The target is acylphosphatase: MRRAHVKIYGKVQGVWFRAHTKEMADKLGIKGWVRNVPDGSVEAVFEGDDEAVEEIIKWCHHGPPLARVDKVEVSYGKPKGEKDFRIIY

The starting antibody Fv, with VH and VL each numbered sequentially: VH: QVQLVQSGAEVKKPGASVKVSCKASGYTSKFYNINWMRQAPGQGLEWMGWILAYNGNTKYADKFQGRVTFTLDTSISTAYMELSRLRSDDTAVYYCARADFVYMLPEYWGQGTLVTVSS VL: DVVMTQSPLSLPVTLGQPASISCRSSQSLDGPKVSGDLHWYLQKPGQSPQLLIYKTSNRFSGVPDRFSGSGSGTDFTLKISRVEAEDVGVYYCMQSSPTTATFGQGTKLEIK

Folding the sequences together gives this model.
């Protein structure tokens, strides 16, 4: 079990990044959230099995079809008991 | 090298069930889907659904919902597709294919299993 | 559900000439409800399908550079710059989302 905080830079807003992130997270059983940030980046928290969290981070480097991902920043923390995966605003 | 080897051809009567196996080798990650497709004689490819090796989650195409079941035995790296209440129009070659989790992209395909349904 | 429509269904081509295959989706593949990728497969006579192009324009490992893909939204194209005898078979487009997939009906390429 681990928690990752992720910030994704590039052409990542307006490209369905959040919707795809939720589908991938739900498929892996990952909890947390994803949002657009006013600076143009996408921010997410992934909480779940260690290997599953690393797998969705790997996906974030590619993103959905319309995205261009330039950089992914990751920091880890202790699990906080996230109950679902949701898009927040 | 990723390889997928399927079980041999089957002949079934209408109303029976068939279970096709798909053994994967050469793979080091548990983050993959086994996708199932079929192809009736002279016809195109039809997607049936997938099973995720990591947690056993499944998705079935609407057409097969309620008649098909995917299972996976991770100890022997073998996926199974069971199709019940067979009809003559279920006669087809059935394929398994491995898709990377990230892309949902069937990259490596088994050799196919012919299932013939005839009375 | 997304329906993928290929055109033409039969494609006779002279060796060395270009070929072009169209694939159209019933819904945009870059919209919120159908957010997916478009891929191309070749099924040679008597063989399992093999991946050619993934995510619209990326050639899979070992695929010759005479194959290229393009498109967006609802309209996608596979091109072969110079058809060779080994290119004979049935070409399928496939749409995939994180959870579902749909094949086009296929285009049979033959040498005339």
């Amino acid at each position: 079990m681990r928690r990752a905080h992720v910030k994704i830079y590039g052409k990542v807003q307006g490209v369905w990044f959040r919707a795809h992130t939720k589908e991938m997270a739900d498929k892996l059983g990952i909890k947390g959230w994803v949002r657009n940030v006013p600076d143009g980046s996408v921010e997410a928290v992934f909480e779940g099995d260690d290997e599953a969290v690393e797998e969705i981070i790997k996906w974030c480097h590619h993103g959905p079809p319309l995205a261009r991902v330039d950089k992914v920043e990751v920091s880890y923390g202790k699990p906080k008991g996230e109950k679902d995966f949701r898009i927040i605003y | 090298q990723v390889q997928l080897v399927q079980s041999g051809a089957e002949v079934k009567k209408p109303g029976a069930s068939v279970k096709v196996s798909c053994k994967a080798s050469g793979y080091t990650s548990k983050f993959y889907n086994i996708n199932w497709m079929r192809q009736a004689p002279g016809q195109g490819l039809e997607w049936m659904g997938w099973i995720l090796a990591y947690n056993g989650n499944t998705k079935y195409a609407d057409k097969f919902q309620g008649r098909v079941t995917f299972t996976l035995d991770t100890s022997i790296s073998t996926a199974y597709m069971e199709l019940s209440r067979l009809r003559s129009d279920d006669t087809a070659v059935y394929y398994c294919a491995r898709a990377d989790f990230v892309y949902m992209l069937p990259e490596y395909w088994g050799q196919g299993t012919l299932v013939t349904v005839s009375s | 559900d997304v329906v993928m429509t290929q055109s033409p269904l039969s494609l006779p081509v002279t060796l060395g000439q270009p070929a072009s295959i169209s694939c159209r989706s019933s819904q945009s593949l870059d919209g919120p409800k159908v957010s997916g990728d478009l891929h191309w497969y070749l099924q040679k006579p008597g063989q399992s399908p093999q991946l050619l192009i993934y995510k619209t324009s990326n050639r899979f490992s070992g695929v010759p550079d005479r194959f290229s893909g393009s498109g967006s939204g609802t309209d996608f194209t596979l091109k072969i710059s110079r058809v060779e005898a080994e290119d004979v078979g049935v070409y399928y487009c496939m749409q995939s989302s994180p959870t579902t997939a749909t094949f086009g009906q296929g285009t049979k390429l033959e040498i005339k």

Every structure and outcome here is a computed prediction, and none has been checked by experiment.

What happens when the starting design, our initial template, receives VH Asp100Asn? Predicted affinity falls, and the template stays. The mutation removes a negative charge from CDR-H3 while roughly preserving shape, but neither antibody is placed reliably on the target, so contacts cannot tell us why.

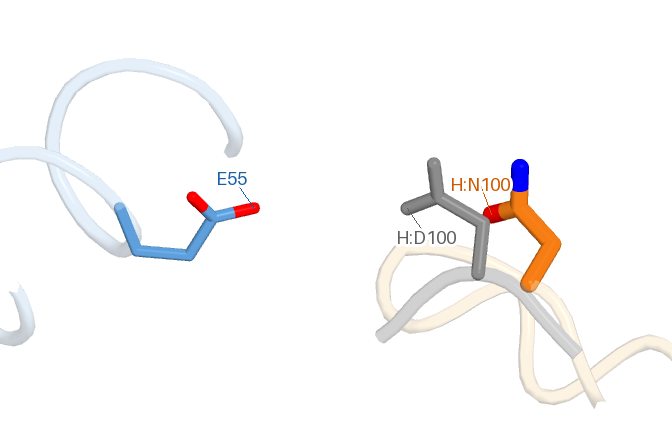
VH Asp100Asn is shown with target Glu55, the old side chain in gray, the new in orange and the target in blue. Dashes in these pictures mark polar contacts in a single prediction; the text goes by what most predictions agree on, which may be fewer bonds.

How does VL Ser35Leu fare in CDR-L1? Predicted affinity is essentially unchanged, so serine remains. A small polar side chain becomes a larger hydrophobic one, and the binding position is uncertain with either.

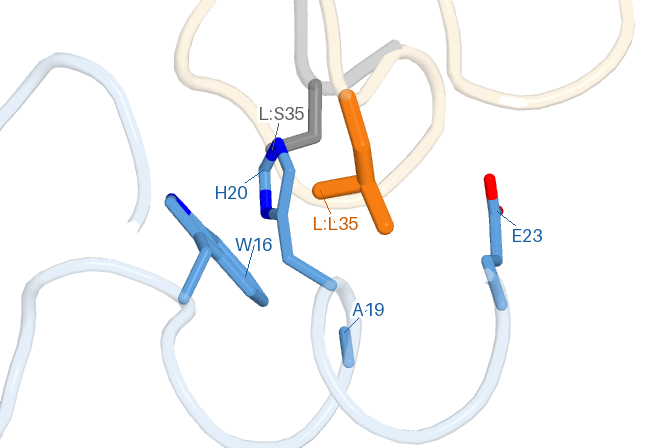
VL Ser35Leu is shown with target Trp16, Ala19, His20 and Glu23.

What about exchanging one ring for another in CDR-H2, with VH Tyr54His? This mutant is a poorer predicted binder and is set aside. Histidine is smaller and more polar than tyrosine, but there is no dependable complex in which to trace the effect.

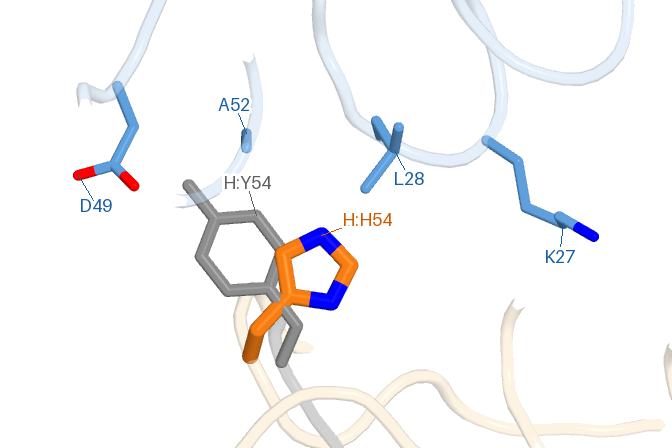
VH Tyr54His appears beside target Lys27, Leu28, Asp49 and Ala52.

What does VL Asp37Tyr do in CDR-L1? It is predicted to strengthen binding greatly, and the mutant becomes the template. Where the antibody had no settled position, it now docks with VL Tyr37 against target Pro65. Aromatic faces pair well with proline rings, so this target loop probably suits tyrosine better than a small, charged aspartate.

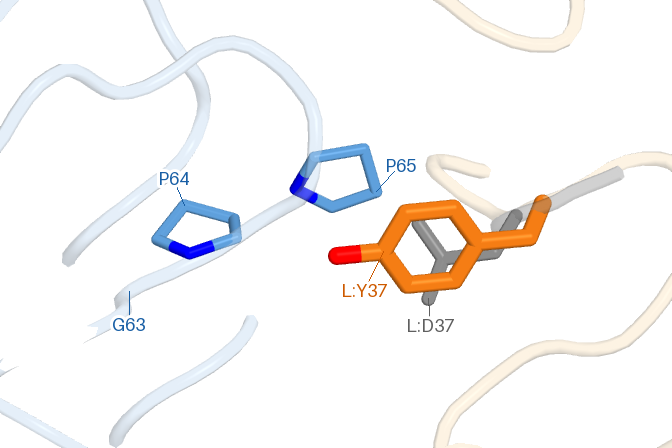
VL Asp37Tyr is shown with target Gly63, Pro64 and Pro65.

With that tyrosine in place, what follows from the neighboring VL Gly36Leu? Predicted affinity falls, and glycine stays. Leucine only grazes target Pro65, as glycine does, although VL Ser35 gains contact with target Trp16. These contacts do not explain the decline; perhaps the loop needs glycine's backbone freedom.

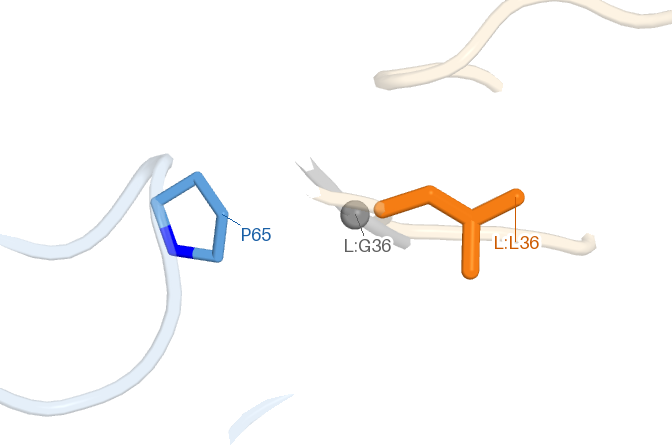
VL Gly36Leu appears beside target Pro65.

Suppose VH Tyr103His and VL Pro98Ser come together: which way does the prediction move? Expected affinity holds about level, and neither is adopted. In CDR-H3, the tyrosine's hydrogen bonds to target Trp59 and the Gly63 backbone give way to histidine's faint contact with target His62. In CDR-L3, serine trades proline's packing against target His20, Glu23 and Met24 for a hydrogen bond to Glu23, while its backbone still bonds to target Lys27. Gains and losses may cancel, but we cannot separate them.

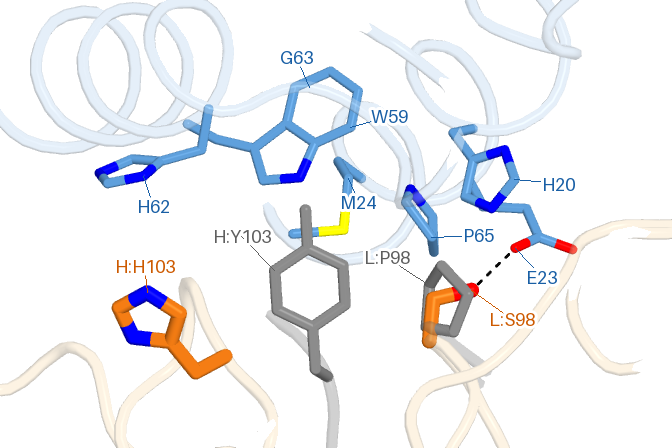
VH Tyr103His and VL Pro98Ser are shown with target residues including His20, Glu23, Trp59 and His62.

How does the template respond to VH Asn33Tyr in CDR-H1? Predicted affinity rises sharply, making this mutant the new template. Asparagine scarcely reaches target Lys27, whereas tyrosine lies against it and hydrogen-bonds to it. The ring plausibly suits lysine's hydrocarbon stem while the hydroxyl supplies a polar partner. Elsewhere, VH Tyr54 gains packing with target Leu28, and VH Tyr103 a hydrogen bond to target His62.

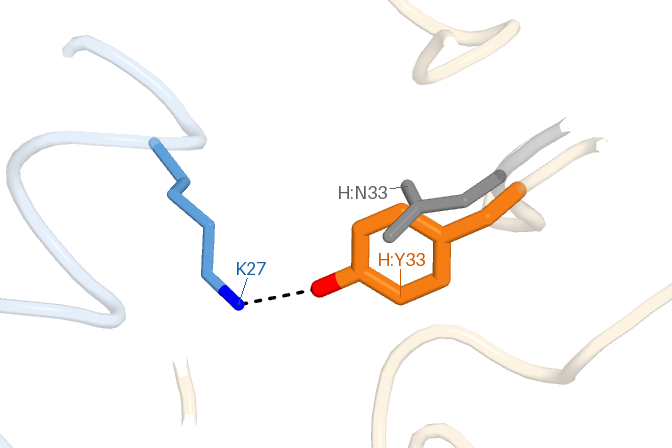
VH Asn33Tyr is shown with target Lys27.

Does lengthening an acid, as in VH Asp100Glu, matter? Predicted binding stays much the same, and the template keeps aspartate. Neither side chain holds a lasting contact with the target. VH Lys30 loses its packing against target Glu51, apparently at little cost.

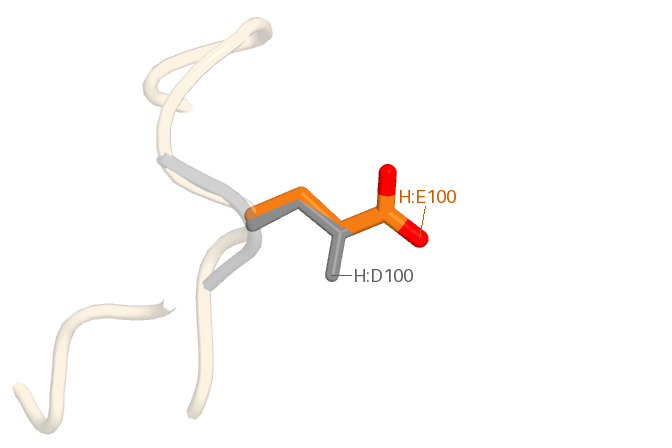
VH Asp100Glu is shown with no target residue near enough to draw.

What comes of adding a hydroxyl in CDR-H1 through VH Phe31Tyr? The mutant is a far poorer predicted binder and is dropped. Phenylalanine nestles among target Leu28, Glu51, Ala52 and Glu55, all on helices; with tyrosine, the antibody no longer docks reliably. This niche may lack the room or the hydrogen-bond partner that a hydroxyl needs.

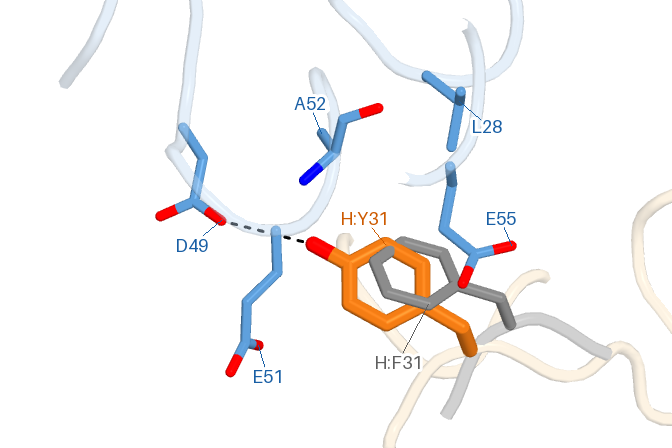
VH Phe31Tyr appears with target Leu28, Asp49, Glu51, Ala52 and Glu55.

And what of VH Tyr54Val, back in CDR-H2? It is expected to reduce affinity severely, so tyrosine remains. Tyrosine rests against target Leu28 and Ala52 and hydrogen-bonds to target Asp49, while valine merely brushes Leu28. Together with the earlier histidine mutant, this suggests that the site rewards a ring long enough to carry a hydroxyl to the acid.

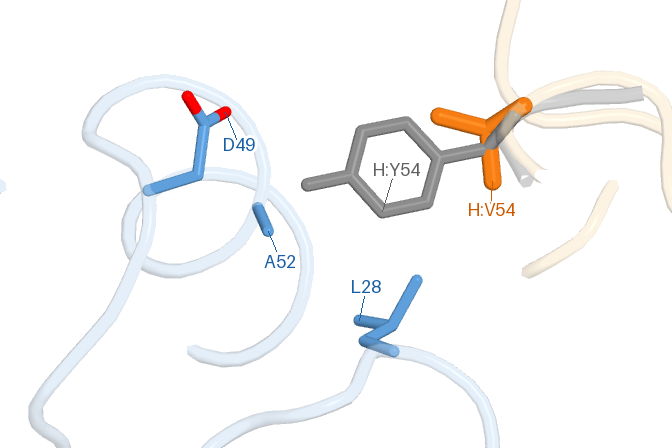
VH Tyr54Val is shown with target Leu28, Asp49 and Ala52.

What would you expect from VH Tyr33Asp paired with VL Pro32Gly? The pair is predicted to weaken binding and is not kept. Aspartate forms a salt bridge with target Lys27 in place of tyrosine's packing and hydrogen bond, and glycine in CDR-L1 gives up most of proline's contact with target Trp16. VL Pro98 gains packing with target Met24, but VH Lys30 loses it with target Glu51, as do VH Val102 and Tyr103 with target His62. Lost packing may outweigh the charge pairing, though neither mutation can be blamed individually.

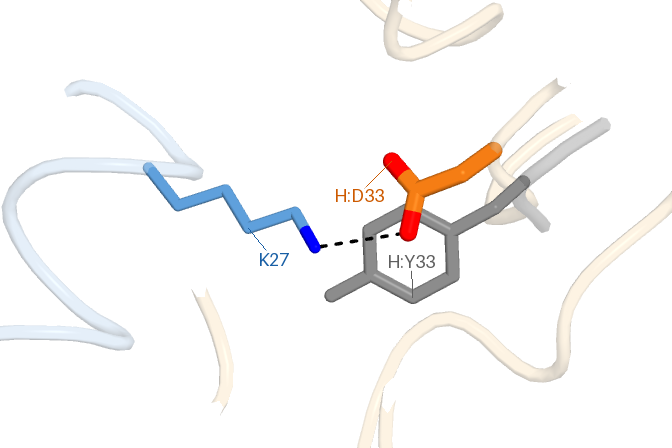
VH Tyr33Asp appears beside target Lys27.

How does VH Phe101Leu, a swap between hydrophobic residues in CDR-H3, turn out? Predicted affinity falls steeply, and phenylalanine stays. Its ring spans target Met24, Lys27, Leu28 and Glu55, of which leucine retains only Glu55. Packing also disappears between VH Lys30 and target Glu51, and between VH Tyr103 and target His62. A broad, flat side chain seems necessary to bridge these helices.

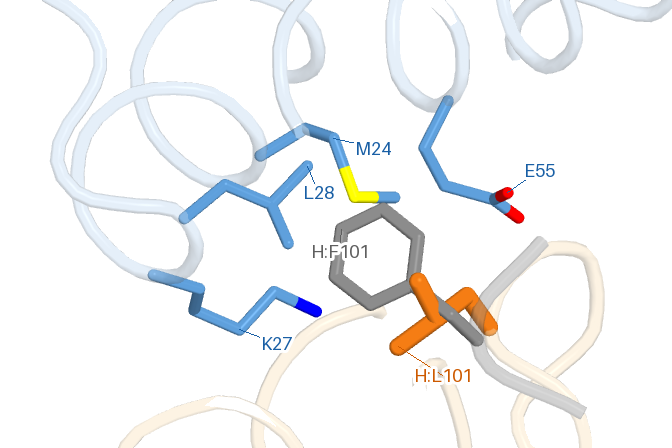
VH Phe101Leu is shown with target Met24, Lys27, Leu28 and Glu55.

What if only the branching changes, as with VH Leu52Ile in CDR-H2? The result is a much poorer predicted binder, so leucine is retained. Both isomers lie against target Lys27, but nearby VH Tyr54 loses its packing with target Leu28. Branching closer to the backbone may shift the loop and displace that tyrosine.

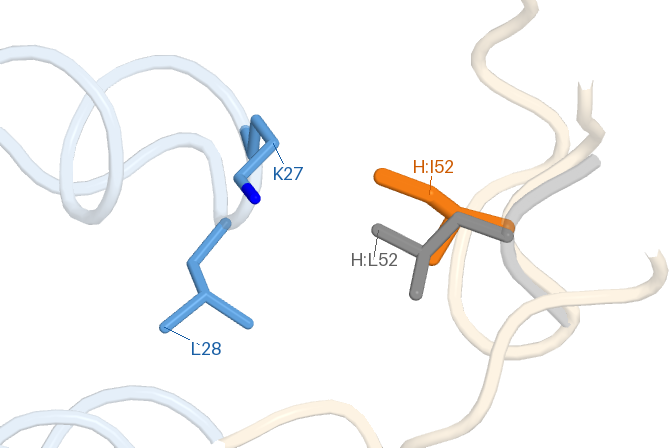
VH Leu52Ile appears with target Lys27 and Leu28.

Where does VL Gly36Met, with its flexible side chain, leave us? It is expected to reduce affinity, and the template is unchanged. Methionine, like glycine, makes only glancing contact with target Pro65. Since leucine also loses here, glycine's small size or backbone freedom is a likelier explanation than any direct contact.

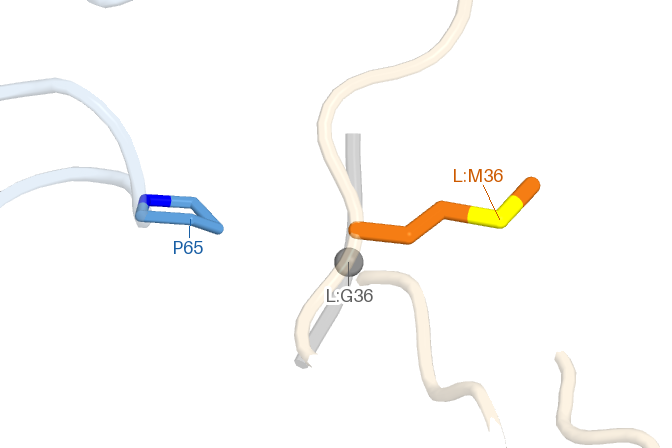
VL Gly36Met is shown with target Pro65.

What happens when VH Asp100Glu joins VH Tyr103Thr in CDR-H3? This mutant is a better predicted binder and becomes the template. Neither acid steadily touches the target, and threonine gives up tyrosine's hydrogen bond and packing with target His62, so the contacts do not account for the gain. Because VH Asp100Glu alone changes little, the benefit probably comes from threonine, by itself or together with glutamate.

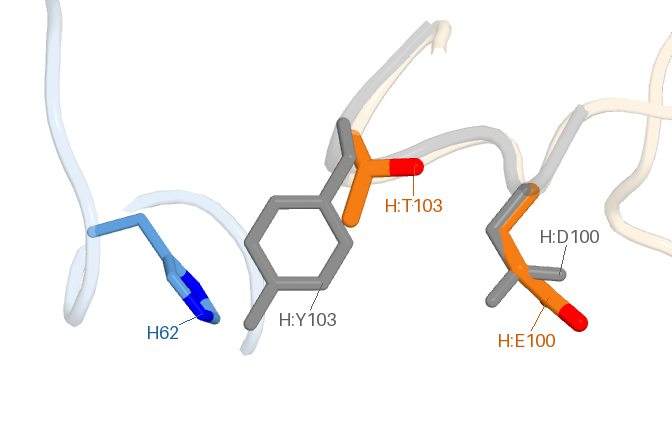
VH Asp100Glu and VH Tyr103Thr are shown with target His62.

The best design overall carries VL Asp37Tyr with VH Asn33Tyr, Asp100Glu and Tyr103Thr. It is a far better predicted binder than the start, with a confidently modelled interface.

Its sequence is: VH: QVQLVQSGAEVKKPGASVKVSCKASGYTSKFYYINWMRQAPGQGLEWMGWILAYNGNTKYADKFQGRVTFTLDTSISTAYMELSRLRSDDTAVYYCARAEFVTMLPEYWGQGTLVTVSS VL: DVVMTQSPLSLPVTLGQPASISCRSSQSLDGPKVSGYLHWYLQKPGQSPQLLIYKTSNRFSGVPDRFSGSGSGTDFTLKISRVEAEDVGVYYCMQSSPTTATFGQGTKLEIK

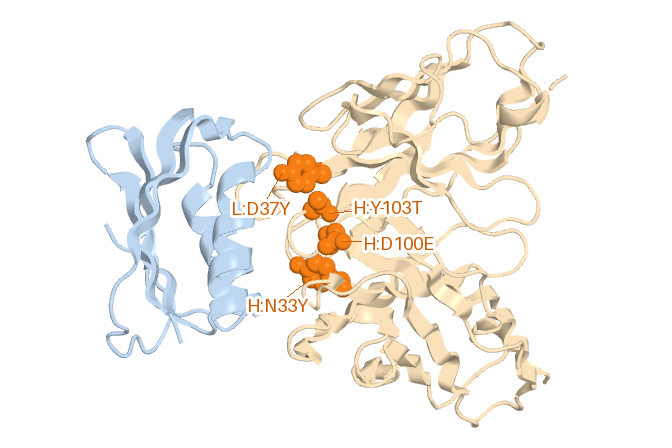
The whole final complex shows the target in pale blue, the binder in pale orange and the side chains that differ from the start as orange spheres.

So what does this target want from a binder? The predictions favor fitted aromatic rings across its helices: VH Phe31 among target Leu28, Glu51, Ala52 and Glu55, VH Phe101 reaching from target Met24 to Glu55, and VH Tyr54 covering target Leu28 while bonding to Asp49. They also favor surrounding target Lys27, with packing from VH Tyr33, Trp50 and Leu52 and hydrogen bonds to its backbone from VH Asn55 and Asn57. On the target's loops, rings meet rings: VL Tyr37 against target Pro65, and VL Pro32 against target Trp16.

Where direct contact is sparse, the predictions prefer glycine at VL 36, an acid at VH 100 and, alongside glutamate there, threonine at VH 103. They argue against adding a hydroxyl at VH 31, shrinking the side chains at VH 54 or 101, or moving the branch at VH 52. At these positions, even a conservative-looking mutation can carry a large cost in predicted affinity.